Mutating a minibinder against the mycofactocin binding protein MftB

The binder covered a largely hydrophobic helical face of MftB, a mycofactocin binding protein from Microbacteriaceae, along with an extended loop on one side and an acidic loop on the other. All structures and binding changes here were computed, not measured.

Target sequence: MSAPLPEDWIAATGLWPVHDDVANVVVPDHVLADPNLSLIAKGLFTLLVAEQGQPVNPFDDPYEDVADIQAAVDELVEAGLALRVVKP

Starting binder, 86 residues: NLVKLNLDKDEMEFIVKILEKLLKIVKGMSKKERKKYVYKILINMVVYIVVFKRSAKFAKDPKEKKEMEKLTNKLIDLYKEMKKLQ

Backbone model:
């Protein structure tokens, strides 16, 4: 038996522009280039932007270690790029 | 940075092929050269993993969806290999 995955729900803060009518978002270059954010935090932030403010469980279908995902969540919240929200 | 959120299977295959070639090139680099390029490649790969997962999630044809899921797993494998070269 494997241990259960943690559960958390987060959403991006702020407004994220949609470039054309359906299929594109703009991920801010300054976030992707920020040396204070881990690689995993940058990927997670991209996911939050792609979800356009909808709540995300970062532990759904993980491909990174759980501890590293948790650290990335903490990074984004501390940076003001994400906030914890109520489970939808 | 503009991110296209929906790719079809052919676009995903193309990206995987490019990344497979790029991985071979990086494996041939010295450690000093890898420090110049690998982290930027990894940023692009984590962005692509988001896009691949979303493209597969919203695929309408079940057969194509399964193929897109396989391509997504391949991309994740390539990402893990690239991380080792860092």
């Amino acid at each position: 038996m494997s241990a259960p995955l943690p559960e958390d729900w987060i959403a991006a803060t702020g407004l994220w522009p949609v470039h054309d009518d359906v299929a594109n978002v703009v991920v801010p270059d300054h976030v992707l280039a920020d040396p204070n954010l881990s690689l995993i935090a940058k990927g997670l932030f991209t996911l939050l932007v792609a979800e356009q403010g909808q709540p995300v469980n970062p532990f759904d279908d993980p491909y990174e270690d759980v501890a590293d995902i948790q650290a990335a969540v903490d990074e984004l919240v501390e940076a003001g790029l994400a906030l914890r929200v109520v489970k939808p | 940075n503009l991110v296209k959120l929906n790719l079809d299977k052919d676009e995903m295959e193309f990206i995987v092929k490019i990344l497979e070639k790029l991985l071979k090139i990086v494996k041939g680099m010295s450690k000093k050269e890898r420090k110049k390029y690998v982290y930027k490649i990894l940023i692009n790969m984590v962005v692509y993993i988001v896009v691949f997962k979303r493209s597969a999630k919203f695929a309408k044809d079940p057969k194509e969806k399964k193929e897109m899921e396989k391509l997504t797993n391949k991309l994740i494998d390539l990402y893990k290999e690239m991380k080792k070269l860092q």

The binder's N-terminal loop ran along the extended loop, making backbone hydrogen bonds to target Ala23, Val25 and Val27. Its second helix laid aliphatic side chains against the helical face, including target Leu32, Leu39, Thr46 and Leu47. The second and third helices together met Asp61, Tyr63 and Glu64 of the target's acidic loop. Each variant was made from the best design so far, the parent, and compared with it.

Val3 to Tyr with Lys80 to Trp gave a large predicted loss. In the N-terminal loop, Tyr3 kept the backbone bond to target Val25 but lost valine's packing against target Val27, and binder Leu5 came away from target Ala23 and Ala50. On the third helix, Trp80 reached target Tyr63 and Glu64 where lysine had made little contact. Those additions may have been outweighed by the loosened loop.

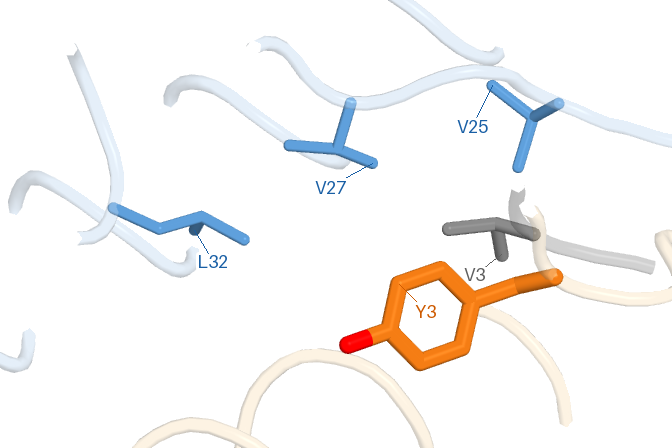
Val3 to Tyr near target Val25, Val27 and Leu32, with the old side chain gray, the new one orange and target residues blue. Here and below, any dashes link polar atoms that lie close in one sampled model; the description keeps to bonds found in a majority of the models.

Leu2 to Ile with Ile49 to Arg ranked far lower. Leu2 had rested on target Asn24, and Ile49, in the second helix, on target Tyr63. The variant could not be placed reliably. Putting a long, charged side chain at a hydrophobic contact seemed the likelier cause, though neither mutation was tested alone.

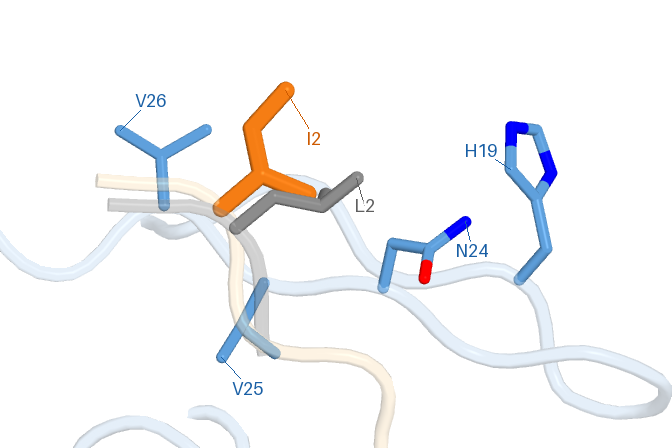
Leu2 to Ile beside target His19, Asn24, Val25 and Val26.

Leu2 to Asp with Ile43 to Val left predicted binding about unchanged. Asp2 traded packing on target Asn24 for a hydrogen bond to target His19. In the second helix, the shorter Val43 still met target Leu32 but no longer Lys42, and binder Asn1 lost its bond to target Asp29. These changes were either minor or offsetting, and the parent was kept.

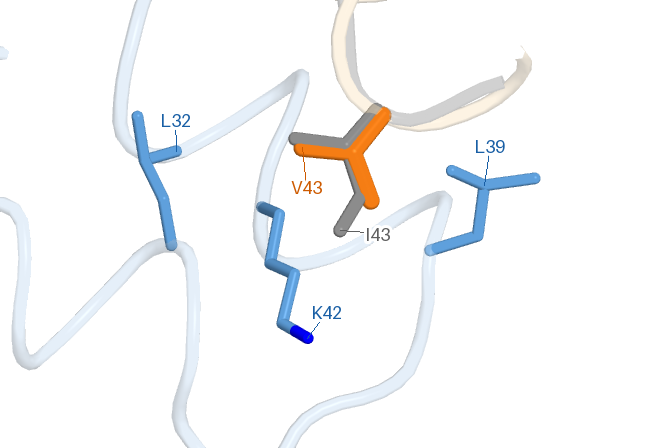
Ile43 to Val with target Leu32, Leu39 and Lys42.

For Lys4 to Leu with Val46 to Ser, the predicted effect was negative. Lys4 had only grazed the target, whereas Leu4 packed against target Val25 and Val27. The loop's pairing slid by one residue, so binder positions 2 and 4 took over the backbone bonds of positions 1 and 3. In the second helix, the small, polar Ser46 gave up valine's fit against target Leu39 and Gly43, which may have cost more than the loop gained.

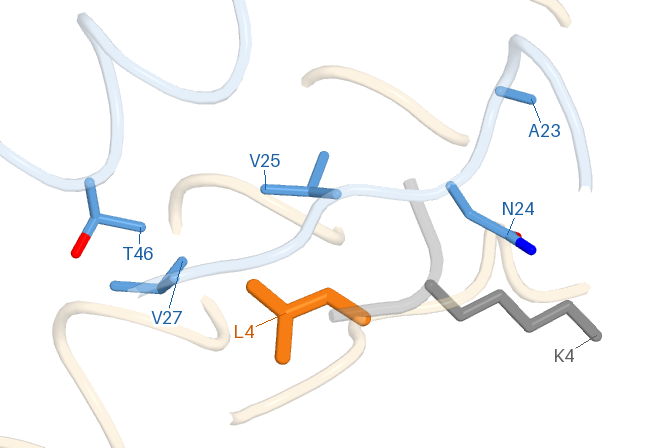
Lys4 to Leu among target Ala23, Asn24, Val25, Val27 and Thr46.

The variant with Asn6 to Phe and Lys53 to His was predicted to bind much more weakly. Loop position 6 hardly met the target with either side chain. Lys53, in the second helix, had made a salt bridge to target Asp61, bonded to its backbone and lain against target Tyr63. Histidine, shorter and mostly neutral, kept none of this, a plausible source of the loss.

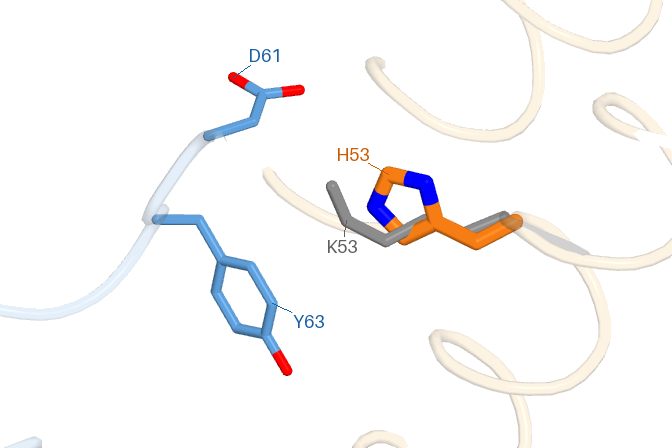
Lys53 to His with target Asp61 and Tyr63.

Val50 to Trp with Tyr79 to Leu brought a large predicted loss, and no dependable complex emerged. Val50 had sat on the second helix against target Thr46 and Leu47, where tryptophan may have been too bulky. Tyr79, on the third helix, had touched target Leu39, Tyr63 and Glu64, donating a hydrogen bond to the glutamate that leucine could not supply.

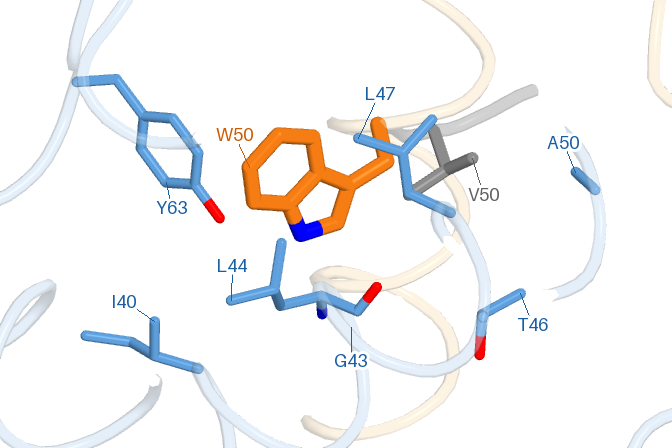
Val50 to Trp amid target Gly43, Thr46, Leu47, Ala50 and Tyr63.

Tyr79 to Phe with Lys83 to Arg ranked lower. Without the hydroxyl, Phe79 lost the hydrogen bond to target Glu64 and packed only against target Tyr63. Arg83, a turn along the helix, preserved lysine's salt bridge to target Glu64. The contacts therefore pointed toward the missing hydroxyl, although an effect of arginine could not be excluded.

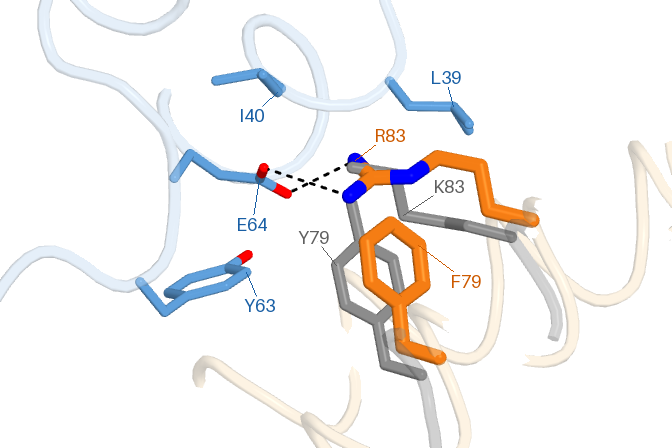
Tyr79 to Phe and Lys83 to Arg near target Leu39, Ile40, Tyr63 and Glu64.

Lys4 to Ile with Tyr39 to Asp produced a predicted gain. Unlike lysine, Ile4 bonded to the backbone of target Val25 and packed against target Val27, while binder Leu2 paired with that same Val27. This was the shift seen with Leu4, now with binder Val46 intact. In the second helix, Asp39 dropped tyrosine's hydrogen bond to target Lys42 and found no lasting partner. Isoleucine suits an extended backbone and a valine-rich surface, so it was the likelier contributor, but the pair was not separated. Both mutations passed into the new parent.

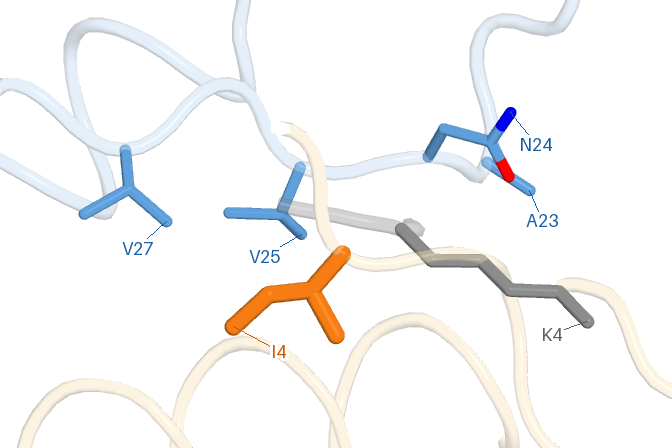
Lys4 to Ile beside target Ala23, Asn24, Val25 and Val27.

Met29 to Phe with Val46 to Gln was predicted to bind more weakly than this parent. Binder position 29 stayed clear of the target in a loop. Gln46 kept the packing on target Leu39 and Gly43 and added hydrogen bonds to target Tyr63 and Glu64, but binder Val47 lost target Leu32. The new bonds perhaps failed to repay the cost of taking an amide out of water.

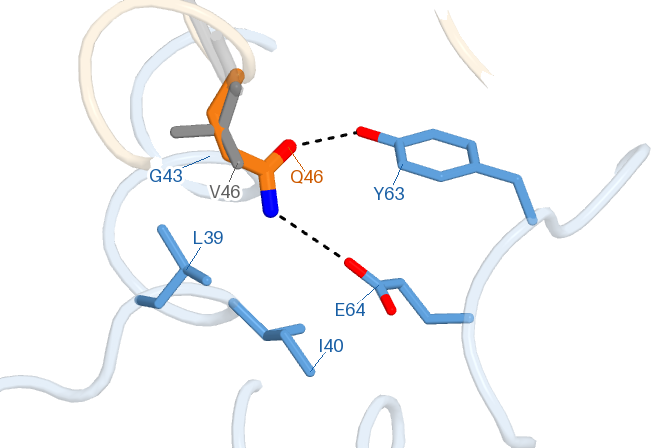
Val46 to Gln with target Leu39, Ile40, Gly43, Tyr63 and Glu64.

The predicted effect of Ile4 to Asn with Val50 to Glu was strongly negative, and the binder's placement became uncertain. Ile4 had covered target Val27, while Val50 in this parent met target Val25, Thr46 and Leu47. Both mutations put polar groups at largely nonpolar contacts, and a buried carboxylate would probably have been especially costly.

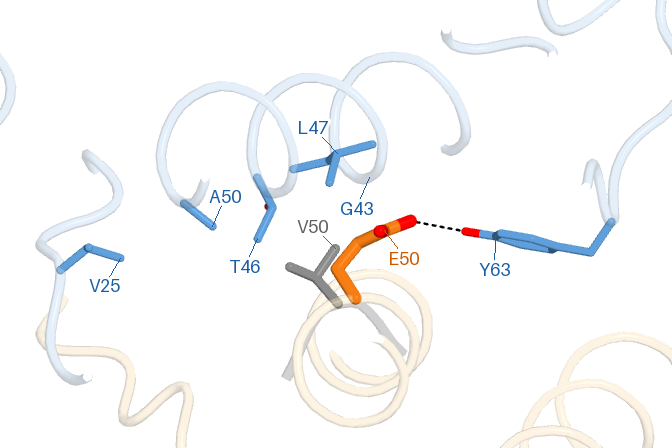
Val50 to Glu among target Val25, Gly43, Thr46, Leu47 and Ala50.

Lys53 to Tyr with Phe58 to Leu ranked far below the parent. Tyr53 abandoned target Asp61 and Tyr63 and merely brushed target Glu51. Further along the second helix, Phe58 had covered target Val22 and Ala23, but leucine reached only the alanine. As with histidine, losing the positive charge at position 53 was a likely factor.

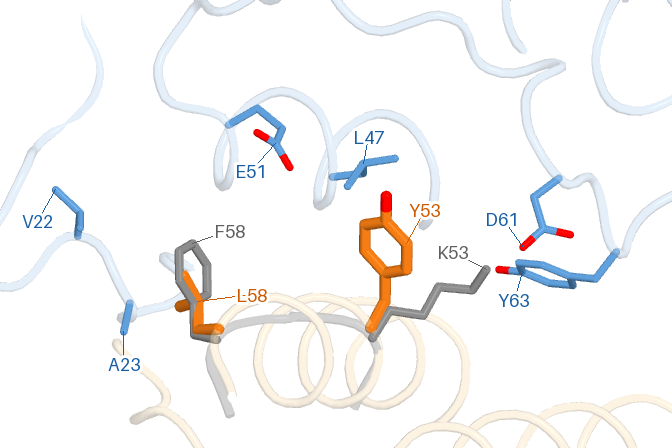
Lys53 to Tyr and Phe58 to Leu with target Val22, Ala23, Glu51, Asp61 and Tyr63.

A large predicted loss followed Ile4 to Met with Lys83 to Asn. Met4 kept isoleucine's contacts and added packing on target Val25, Thr46 and Ala50. It may have crowded its neighbors, since binder Leu2 lost its packing on target Val27 and binder Val50 lost target Val25. Meanwhile the short, neutral Asn83 gave up the salt bridge to target Glu64. Either mutation could have been responsible.

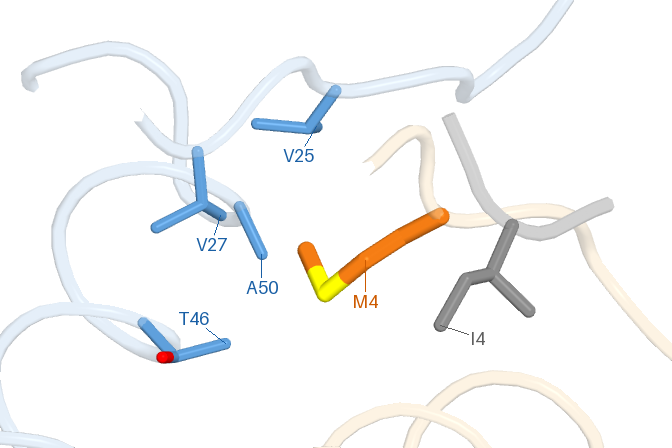
Ile4 to Met near target Val25, Val27, Thr46 and Ala50.

Val50 to Lys with Lys53 to Ile was predicted to bind far more weakly. No trustworthy arrangement was found, but the parent's contacts suggested a double mismatch. A charge arrived where valine had met target Val25, Thr46 and Leu47, and the charge that had paired with target Asp61 disappeared.

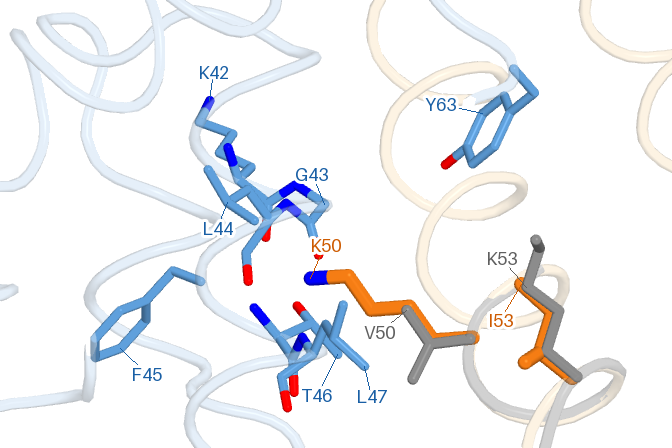
Val50 to Lys and Lys53 to Ile, laid onto the parent's pose, near target Gly43, Thr46, Leu47 and Tyr63.

Ile76 to Arg with Tyr79 to Phe ranked much lower and gave no reliable geometry. Both original third-helix residues had leaned on target Tyr63. Phe79 had appeared earlier in a milder loss, hinting that arginine in place of the hydrophobic Ile76 did further harm, though the parent and accompanying mutation differed.

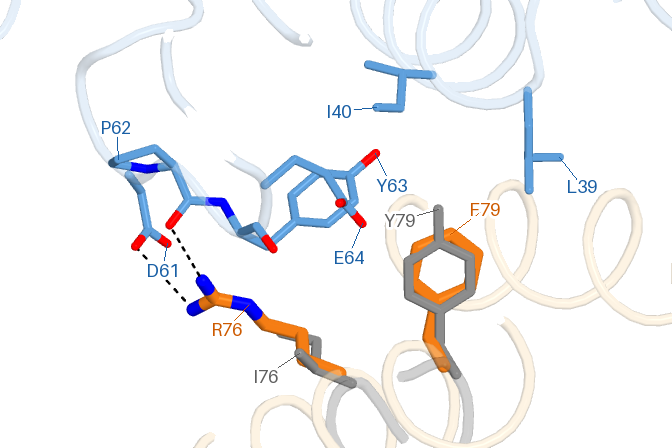
Ile76 to Arg and Tyr79 to Phe with target Leu39, Asp61, Tyr63 and Glu64.

Val47 to Gln with Val51 to Ala gave a predicted loss. In the second helix, Gln47 retained the packing on target Leu32 and Thr46 and added a hydrogen bond to the threonine, while Ala51 no longer reached target Val25. Binder Leu2 and Ile4 also lost their packing on target Val27, so the two valines may have helped seat the N-terminal loop.

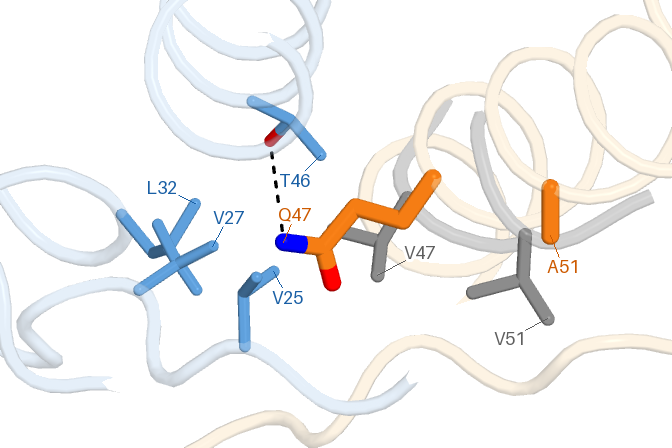
Val47 to Gln and Val51 to Ala beside target Val25, Val27, Leu32 and Thr46.

With Val47 to Ile and Val51 to Ile, the predicted effect was sharply negative. Ile47 still met target Leu32 and Thr46, but Ile51 lost target Val25 despite being larger. Binder Ile43 slipped off target Leu32, and binder Leu2 stopped packing against target Val27. Crowding was a possible reason, though the contacts did not fully explain so large a drop.

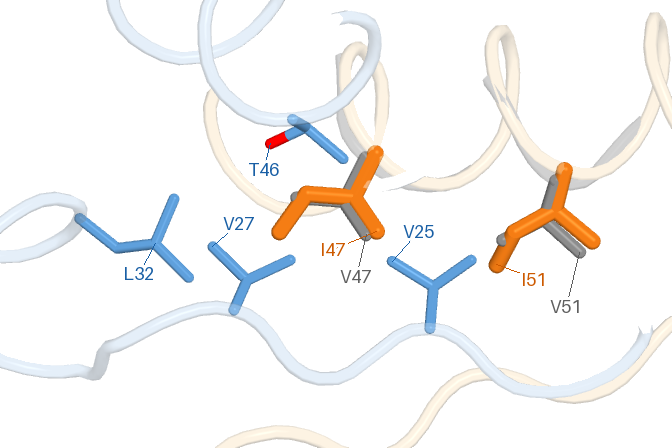
Val47 to Ile and Val51 to Ile beside target Val25, Val27, Leu32 and Thr46.

Phe58 to Gln with Lys83 to Gln ranked far lower. Gln58 lost the ring's contact with target Val22 and Ala23, and the uncharged Gln83 only skimmed target Glu64, lysine's salt bridge partner. Binder Leu2 and Ile4 also lost packing on target Val27. The pair seemed to loosen both ends of the interface.

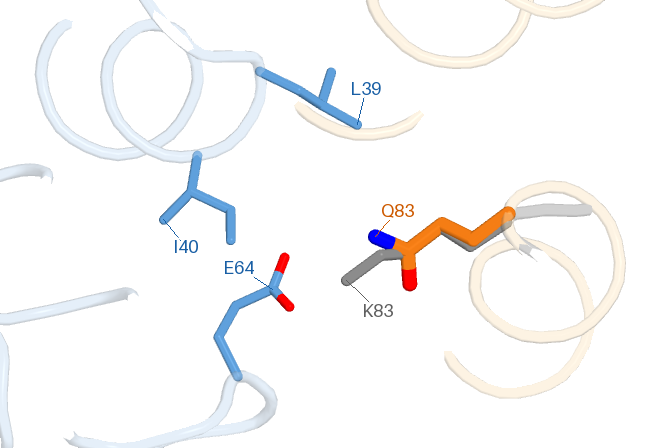
Lys83 to Gln with target Leu39, Ile40 and Glu64.

Asn1 to Ser with Lys53 to Arg was predicted to bind more tightly. Asn1 had packed against target Val26 and bonded to the backbone of target Asp29, whereas Ser1 made only glancing contact. Arg53 kept all of lysine's interactions with target Asp61 and Tyr63. Its flat guanidinium group may have suited a carboxylate and a neighboring ring better, but the contacts alone did not explain the gain. Both mutations were kept.

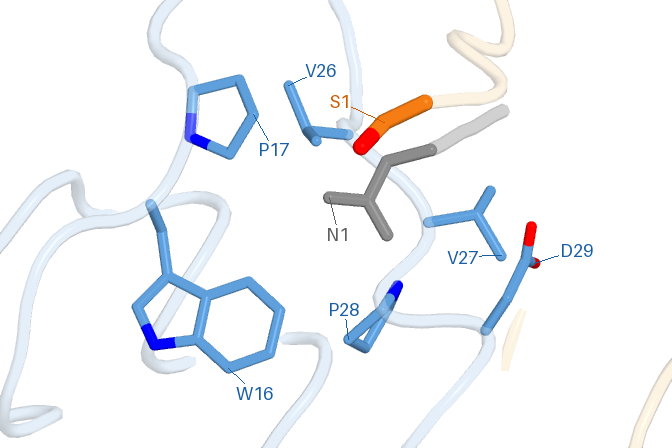
Asn1 to Ser near target Pro17, Val26, Val27 and Asp29.

That variant was the best design overall and ranked far higher than the start in the predictions. It carried Asn1 to Ser, Lys4 to Ile, Tyr39 to Asp and Lys53 to Arg.

Final binder: SLVILNLDKDEMEFIVKILEKLLKIVKGMSKKERKKYVDKILINMVVYIVVFRRSAKFAKDPKEKKEMEKLTNKLIDLYKEMKKLQ

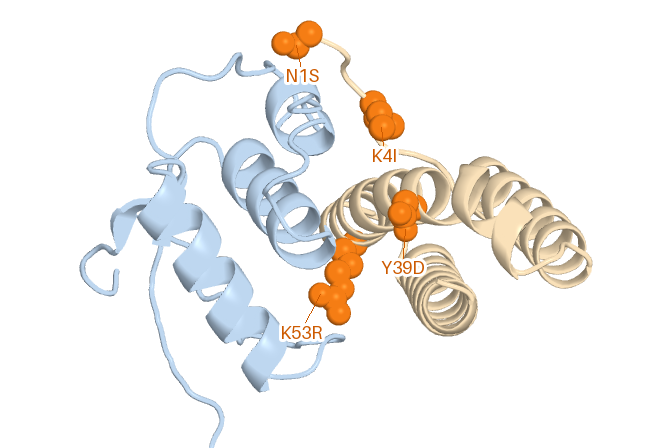
The whole final complex, with the target pale blue, the binder pale orange and side chains that differ from the start as orange spheres.

Because mutations came in pairs, the preferences of individual positions remained inferences. Along the target's extended loop, the predictions favored backbone pairing from binder positions 2 and 4 to target Val27 and Val25, with the branched, hydrophobic Ile4 packed alongside and binder Phe58 covering target Val22 and Ala23. On the helical face, they favored compact hydrophobic side chains, specifically valine at binder positions 46, 47, 50 and 51. Every variant that made these larger, smaller or more polar ranked lower, even when it added hydrogen bonds.

At the acidic loop, the predictions favored long, positive side chains: arginine or lysine at binder position 53 for target Asp61, and Lys83 for target Glu64. They also favored surrounding target Tyr63 with binder Ile49, Ile76 and Tyr79, with the Tyr79 hydroxyl bonded to target Glu64. The changes to avoid in the binder were adding charge at positions 49, 50 or 76, removing it at 53 or 83, and gaining new contacts at the expense of the packing around them.